The starting design was a 125-residue nanobody, modelled against an ADP ribosyltransferase domain-containing protein from Lactobacillus. All structures and binding outcomes here were computed, not measured.

Target sequence: MAISKYTSSDSYKINAALRHGEELDDDMKNLQYYLDSALTKLPKYDGDKPLQRDYFFTPDGAMEFMQQFTDGDEFMDKAYISSSKGHYGEGTEQVHVTIVKSETGRDISKYNSDEKEVLFARNTKFRVSNIKLGDDDIWYMDWSEIVE

Starting nanobody: QVQLQESGGGTVQPGGSLKLSCSAAPEITSGIYDIGWFRQAPGQEREFVAGIIWYGDRPYYADSVKGRFTISRDNAMNAVYLQMNSVKAEDTAVYYCAARFLGSTGSGPRGYAYWGQGTQVTVSS

Predicted structure:
Amino acid sequence: MAISKYTSSDSYKINAALRHGEELDDDMKNLQYYLDSALTKLPKYDGDKPLQRDYFFTPDGAMEFMQQFTDGDEFMDKAYISSSKGHYGEGTEQVHVTIVKSETGRDISKYNSDEKEVLFARNTKFRVSNIKLGDDDIWYMDWSEIVE
Amino acid sequence: QVQLQESGGGTVQPGGSLKLSCSAAPEITSGIYDIGWFRQAPGQEREFVAGIIWYGDRPYYADSVKGRFTISRDNAMNAVYLQMNSVKAEDTAVYYCAARFLGSTGSGPRGYAYWGQGTQVTVSS
């Protein structure tokens, strides 16, 4: 099943290739095809809680990553974006994202042991806001999904 | 294509000690954020035990093992160790080491890209 394959270790391979514009091998092409199809059929997340997404970097890596974002700007991620309905990191993250508005995120929690995951399809657009470096040395920002 | 390999498992009496090792293949070490230990008892989900952030050698622990287990790293050997002290019956499980890369996301075990084959720890009298 494509969702189960994605929630294993294959997510890193396909997402790296998508973000870098690399040609997918046949296995990853099949995963992309079936995952895109499955995501159109799953229920959209419509809960009241914001979704969360944490990144694990060195401090310098986090600063470099954050340079791509400017408050108020839009961006599109070519890869799939995983998020959580609940607590995500173990307090070791360097970037904490709150997705404050989800229009197309799909609840895939019944397909993995996390039971909290909401997945956004490839090429989802977001507007960034509230960028700050906290007193805990964690970067924070909000993402709001944009639908045309 | 073994990227991580555990060793050191075995049988230990309650209150005893055991040291687990995790060997990381050289080709994966340049991009690691952390190496963590997870454990799984029969019929249960894998649970986090301890981790060590590669940059700065900073350990962190699950509440259930704080004060009893110590994680450490030997850069020369590309190895991570889990020193298990004051072991209890509930520590019986298969122990896995796992690697999480810089720039990764994901909760719990899902955030880890590479996994070892596991080593059994049995706490019994």
């Amino acid at each position: 099943m494509a969702i189960s394959k994605y929630t294993s270790s294959d997510s890193y391979k396909i997402n790296a290739a998508l973000r870098h514009g690399e040609e997918l091998d046949d296995d990853m092409k099949n995963l992309q095809y079936y995952l895109d199809s499955a995501l159109t059929k799953l229920p959209k997340y419509d809960g009241d809680k914001p979704l969360q997404r944490d990144y694990f970097f060195t401090p310098d890596g986090a600063m470099e990553f954050m340079q791509q974002f400017t408050d108020g700007d839009e961006f599109m991620d070519k890869a799939y974006i995983s998020s959580s309905k609940g607590h995500y990191g173990e307090g070791t993250e360097q970037v904490h994202v709150t997705i404050v508005k989800s229009e197309t995120g799909r609840d895939i929690s019944k397909y993995n042991s996390d039971e909290k995951e909401v997945l956004f399809a490839r090429n989802t657009k977001f507007r960034v806001s509230n960028i700050k470096l906290g007193d805990d040395d964690i970067w924070y920002m909000d993402w709001s999904e944009i639908v045309e | 294509q073994v990227q991580l390999q555990e060793s050191g498992g075995g049988t230990v009496q309650p209150g005893g000690s055991l040291k687990l090792s995790c060997s990381a293949a050289p080709e994966i070490t340049s991009g690691i954020y952390d190496i963590g230990w997870f454990r799984q008892a029969p019929g249960q989900e894998r649970e986090f035990v301890a981790g060590i952030i590669w940059y700065g050698d900073r350990p962190y622990y699950a509440d259930s093992v704080k004060g009893r287990f110590t994680i450490s790293r030997d850069n020369a050997m590309n190895a991570v160790y889990l020193q298990m002290n004051s072991v209890k019956a509930e520590d019986t499980a298969v122990y896995y080491c796992a690697a999480r890369f810089l720039g990764s996301t994901g909760s719990g075990p899902r955030g880890y890209a590479y996994w070892g084959q596991g080593t059994q720890v049995t706490v019994s009298s």

Numbering is sequential along each chain, not by an antibody scheme. The binder's CDR3 lay across the target's R53–Y55 strand and the F56–F57 loop after it, with G103 and S104 hydrogen bonding to the F56 backbone. Binder R100 and R110 formed salt bridges with target E90 and E117, respectively. From CDR1, Y33 leaned against target F56, F57 and Q94, while CDR2 met target T58, P59 and T92. Each step modified the binder's best version so far, the incumbent, and was judged against it.

In step 1, what Y60R did to predicted binding was weaken it greatly. This CDR2 tyrosine had rested against target T92, and with arginine the binder could not be placed reliably. A flat ring may suit that surface better than a flexible, charged chain.

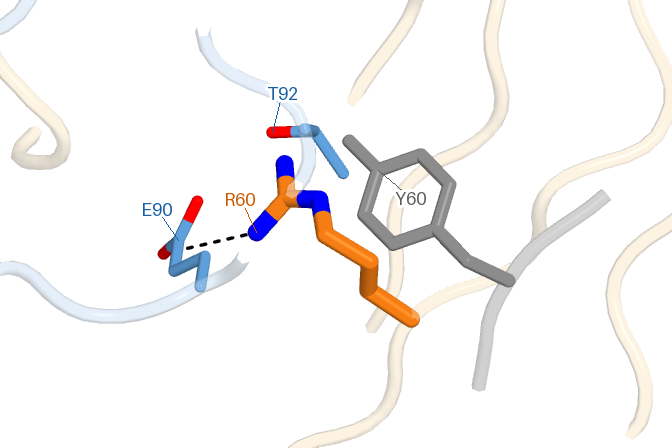
Y60R near target E90 and T92, with the old side chain gray, the new one orange and target residues blue. The close-ups each come from a single predicted structure, whose polar contacts are dashed; a bond that most other predictions lack is treated as absent in the text.

Step 2 combined L102D and S104T, which made the modelled binder bind much worse. In CDR3, L102 had lain against target F57 and S104 had bonded to the F56 backbone. The variant had no dependable pose. A carboxylate is a poor partner for a phenyl ring and threonine's branch can restrict a loop, but the two effects were not separated.

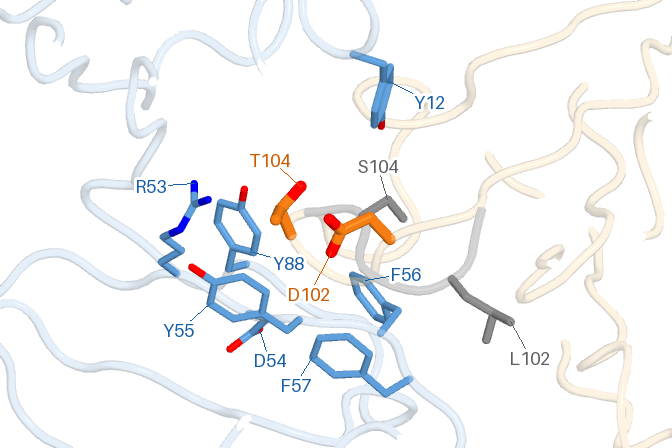
L102D and S104T laid onto the earlier design's pose, near target Y12, F56 and F57.

Step 3 altered the binder by Y33G, and its predicted grip loosened sharply. The tyrosine had touched target F56, F57 and Q94 and hydrogen bonded to Q94 and the T92 backbone. Glycine has no side chain for either job, which probably explains why no convincing complex emerged.

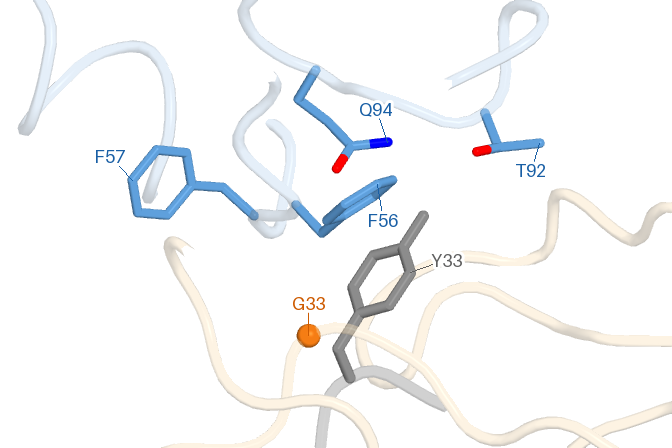
Y33G beside target F56, F57, T92 and Q94.

What G111L did in step 4 was weaken computed binding severely. The backbone of this CDR3 glycine had hydrogen bonded to target Y12, and with leucine the binder's placement became uncertain. The loop may need glycine's small size or backbone freedom here.

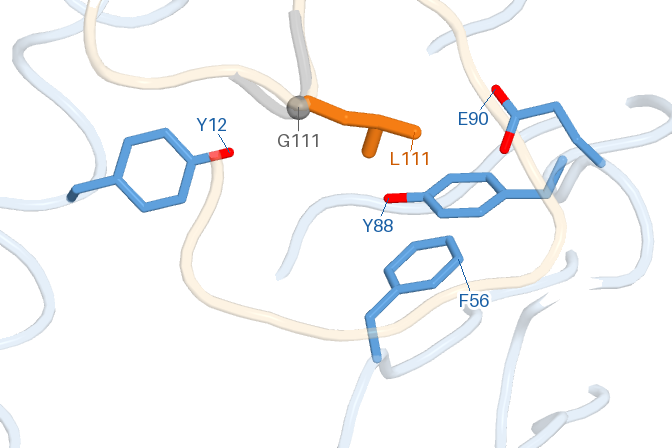
G111L laid onto the earlier design's pose, near target Y12, F56, Y88 and E90.

In step 5, G106L made the binder bind better in the prediction. The CDR3 glycine had only grazed target D54, F56 and Y88, whereas leucine reached S82, S83 and E115, plausibly filling unused space. Elsewhere, binder S107 gained a hydrogen bond to target D54, the G108 backbone bonded to target E115, and Y60 met target E90. This variant became the incumbent.

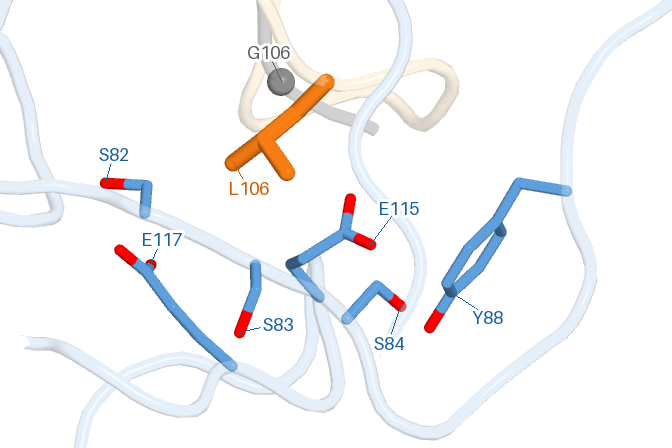
G106L among target S82, S83, Y88 and E115.

Step 6 introduced Y33I, and the modelled grip became far looser. The ring's contacts with target F56, F57 and Q94 and the hydrogen bond to the T92 backbone gave way to an unresolved pose. Isoleucine is hydrophobic but has neither ring nor hydroxyl, suggesting that nonpolar bulk alone was insufficient.

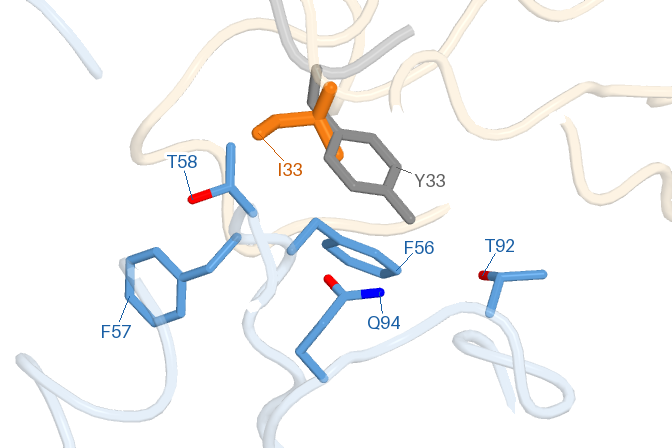
Y33I next to target F56, F57, T92 and Q94.

What T105V did in step 7 was strengthen predicted binding. Valine has threonine's shape with a methyl in place of the hydroxyl, and it kept this CDR3 position against target R53 and Y55. Its backbone hydrogen bond went to target Y12, where threonine's had gone to D54, and binder R110 lost its bond to the target's Y6 backbone. A nonpolar group may be easier to bury against the arginine stalk and tyrosine ring. T105V joined G106L in the incumbent.

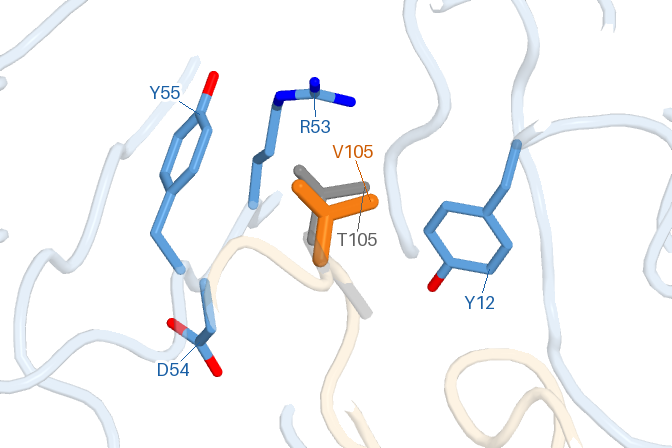
T105V with target Y12, R53, D54 and Y55.

Step 8 applied Y60R to this incumbent, making it bind much worse by computation. This time there was a defined pose: arginine kept the tyrosine's contacts with target E90 and T92 and added a salt bridge to E90. Binder Y33 also gained contact with T92. However, binder S104 and G111 lost their interactions with target Y12, and R110 left target D114. An exposed salt bridge may have been worth less than the ring and those CDR3 contacts.

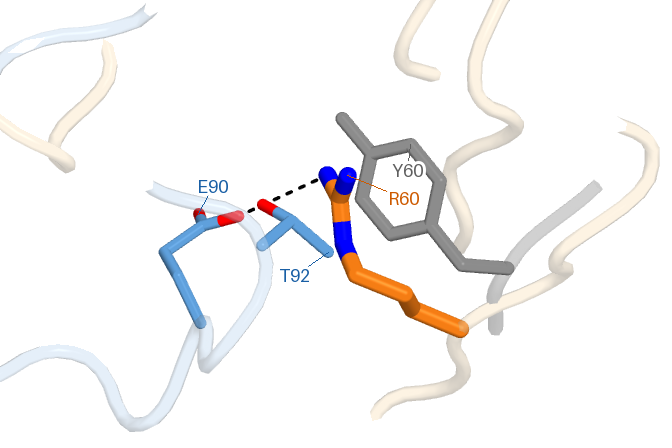
Y60R alongside target E90 and T92.

In step 9 the binder received L102S, and its expected hold slackened greatly. Leucine had covered target F57, and the serine variant found no reliable position. Together with the aspartate of step 2, this suggested that the phenyl ring needs a sizeable nonpolar partner.

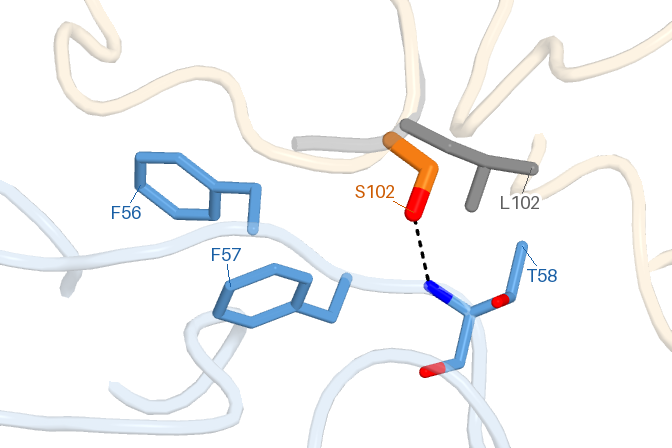
L102S near target F56, F57 and T58.

What G111K did to modelled binding in step 10 was weaken it substantially. Lysine kept the backbone bond to target Y12, added contacts with Y12 and E115, and formed a salt bridge with E117. But binder R110 shifted from the target's T7 backbone toward S4, S8 and S9, and binder Y33 lost its contact and hydrogen bond with target Q94. As with leucine, a large side chain here may have disturbed how the binder sat.

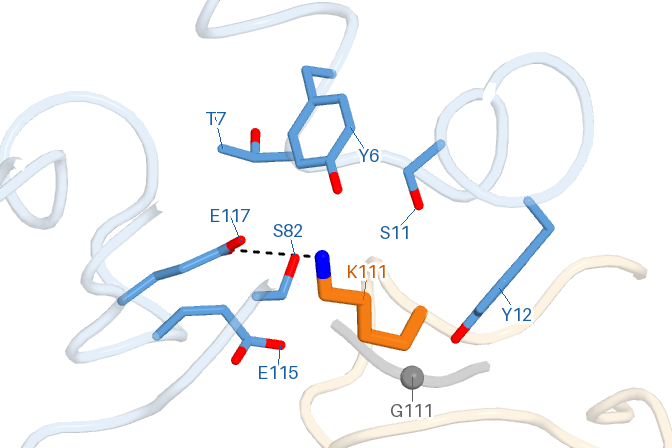
G111K among target Y12, E115 and E117.

Step 11 paired L106A with P109K, and the binder was predicted to bind far worse. L106 had bonded to the target's D54 backbone and nestled against S82, S83 and E115, while P109 had touched target D114. No trustworthy pose remained. Alanine gives up most of leucine's reach and lysine removes proline's rigidity, so either could have unsettled CDR3.

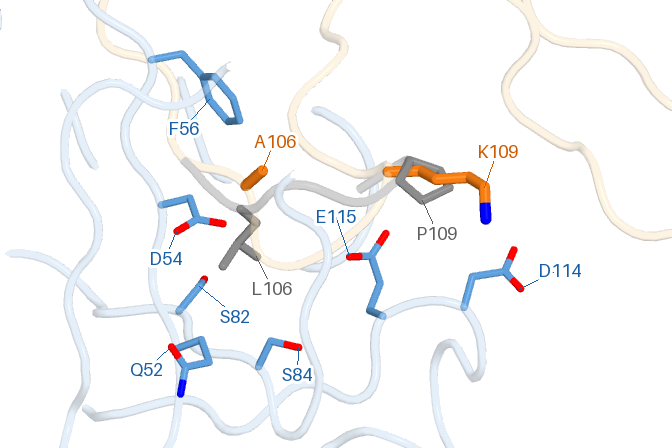
L106A and P109K near target D54, S82, D114 and E115.

Step 12 changed the binder by Y33L, loosening its computed grip drastically. Leucine could not reproduce the tyrosine's hydrogen bonds to target T92 and Q94 or its flat face against F56 and F57, and the complex was poorly defined. With glycine and isoleucine, this pointed to a need for the ring, the hydroxyl or both.

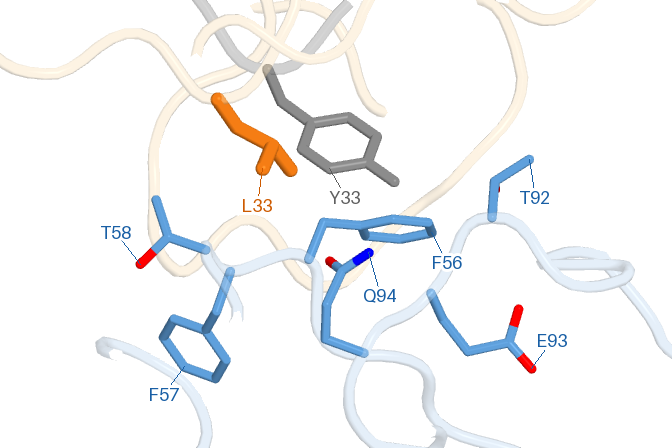
Y33L beside target F56, F57, T92 and Q94.

What G56D and S107Q together did in step 13 was improve predicted binding. Binder position 56, in CDR2, had no steady target contact before or after. In CDR3, Q107 kept serine's hydrogen bond to target D54 and its contacts with F56 and Y88, while fitting against D54 and adding a bond to E93. Binder R110 lost its bond to the target's T7 backbone. The longer amide, spanning the acidic residues, offered a plausible explanation, but neither substitution was tested alone. Both entered the incumbent.

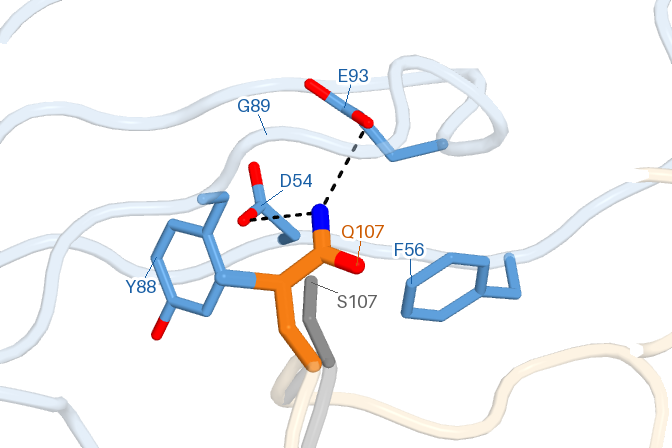
S107Q with target D54, F56, Y88 and E93.

In step 14, Y33L with Y60K made the modelled binder bind much worse. Y33 had engaged target F56, F57, T92 and Q94, and Y60 had lain against target E90 and T92. Without these tyrosines the pose was uncertain. Y33L had already been damaging alone, so lysine's share could not be judged.

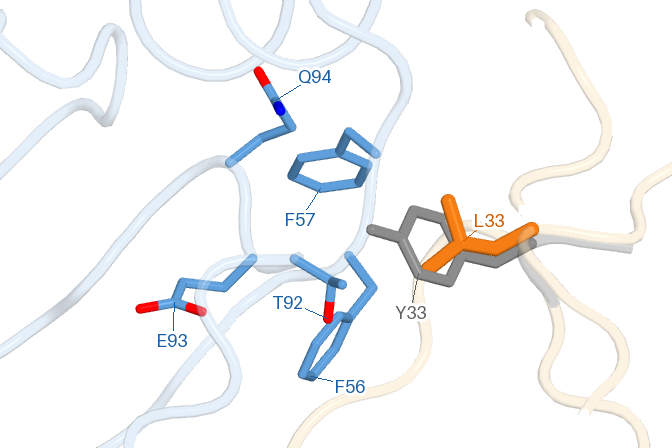
Y33L near target F56, F57, T92 and Q94.

Step 15 altered CDR3 by R100W, and the predicted grip weakened steeply. In the incumbent, the arginine lay against target F56 without its original salt bridge to E90. Tryptophan might seem a good partner for phenylalanine, yet no credible pose resulted. Its rigid bulk may not fit, or the positive charge may have mattered.

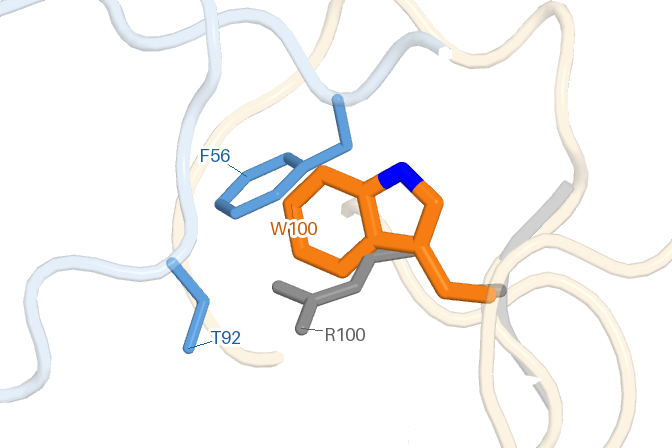
R100W laid onto the earlier design's pose, near target F56 and T92.

What R100K and S104F did in step 16 was lower expected binding by a wide margin. R100 had contacted target F56, while S104 had touched target Y12 and bonded to the F56 backbone. The variant could not be positioned with confidence. Lysine keeps the charge but lacks arginine's flat end, and phenylalanine may crowd the loop, though neither could be blamed individually.

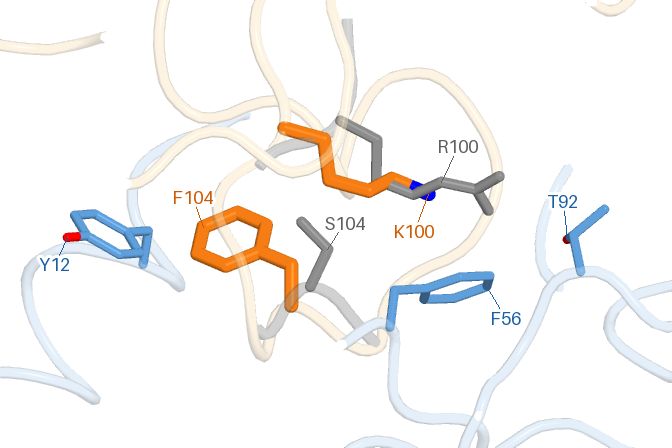
R100K and S104F near target Y12, F56 and T92.

In step 17, F101L made the binder bind far worse in the model. Both residues only brushed target F56, so direct contact did not explain it. Binder R100 regained its salt bridge to target E90, but framework F48 lost contact with E90, V105 lost its bond to target Y12, and L106 left target E115. Binder E45 also came near the like-charged target D114. F101 may support the shape of CDR3 from within.

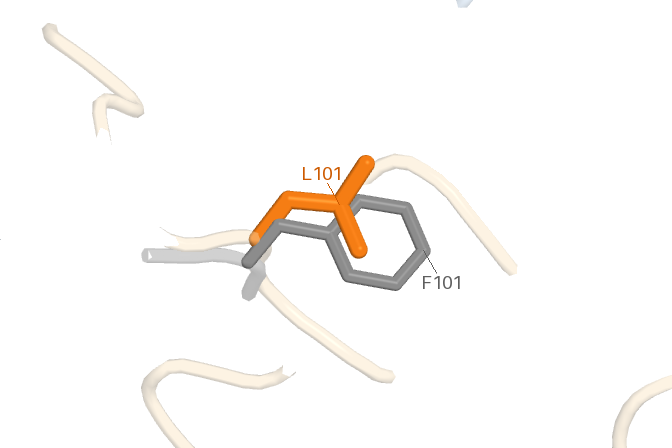
F101L, with no target residue close enough to be drawn.

The best design overall was the incumbent from step 13, carrying G56D, T105V, G106L and S107Q. It was predicted to bind far better than the start, with a confidently modelled interface.

Final sequence: QVQLQESGGGTVQPGGSLKLSCSAAPEITSGIYDIGWFRQAPGQEREFVAGIIWYDDRPYYADSVKGRFTISRDNAMNAVYLQMNSVKAEDTAVYYCAARFLGSVLQGPRGYAYWGQGTQVTVSS

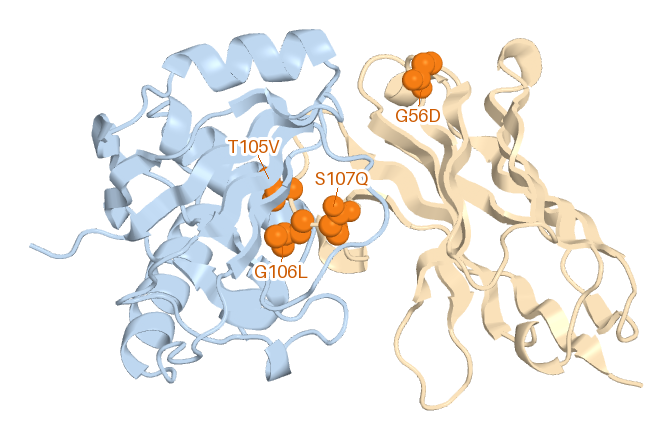
The final complex, with the target pale blue, the binder pale orange and side chains that differ from the start as orange spheres.

For this target, the predictions favored a binder that covers F56 and F57 while running CDR3 along the neighbouring strand. On the binder, that meant tyrosine at 33 for ring contacts and hydrogen bonds to target T92 and Q94, a nonpolar leucine at 102 against target F57, and backbone bonds from G103 and S104 to target F56. The gains came with valine at 105 against target R53 and Y55, leucine at 106 reaching target S82, S83 and E115, and glutamine at 107 between target D54 and E93, the last tested only alongside G56D.

The predictions also favored keeping the binder's aromatic Y60 and F101, its R100 against target F56, and its small G111 beside target Y12. Binder R110 retained its salt bridge to target E117 but was never varied. They disfavored glycine or aliphatic residues at 33, a small polar residue at 102, tryptophan at 100 and large side chains at 111. They also disfavored adding positive charge at 60 or 111 to meet the target's acidic residues: the new salt bridges came with lost contacts elsewhere and much weaker predicted binding.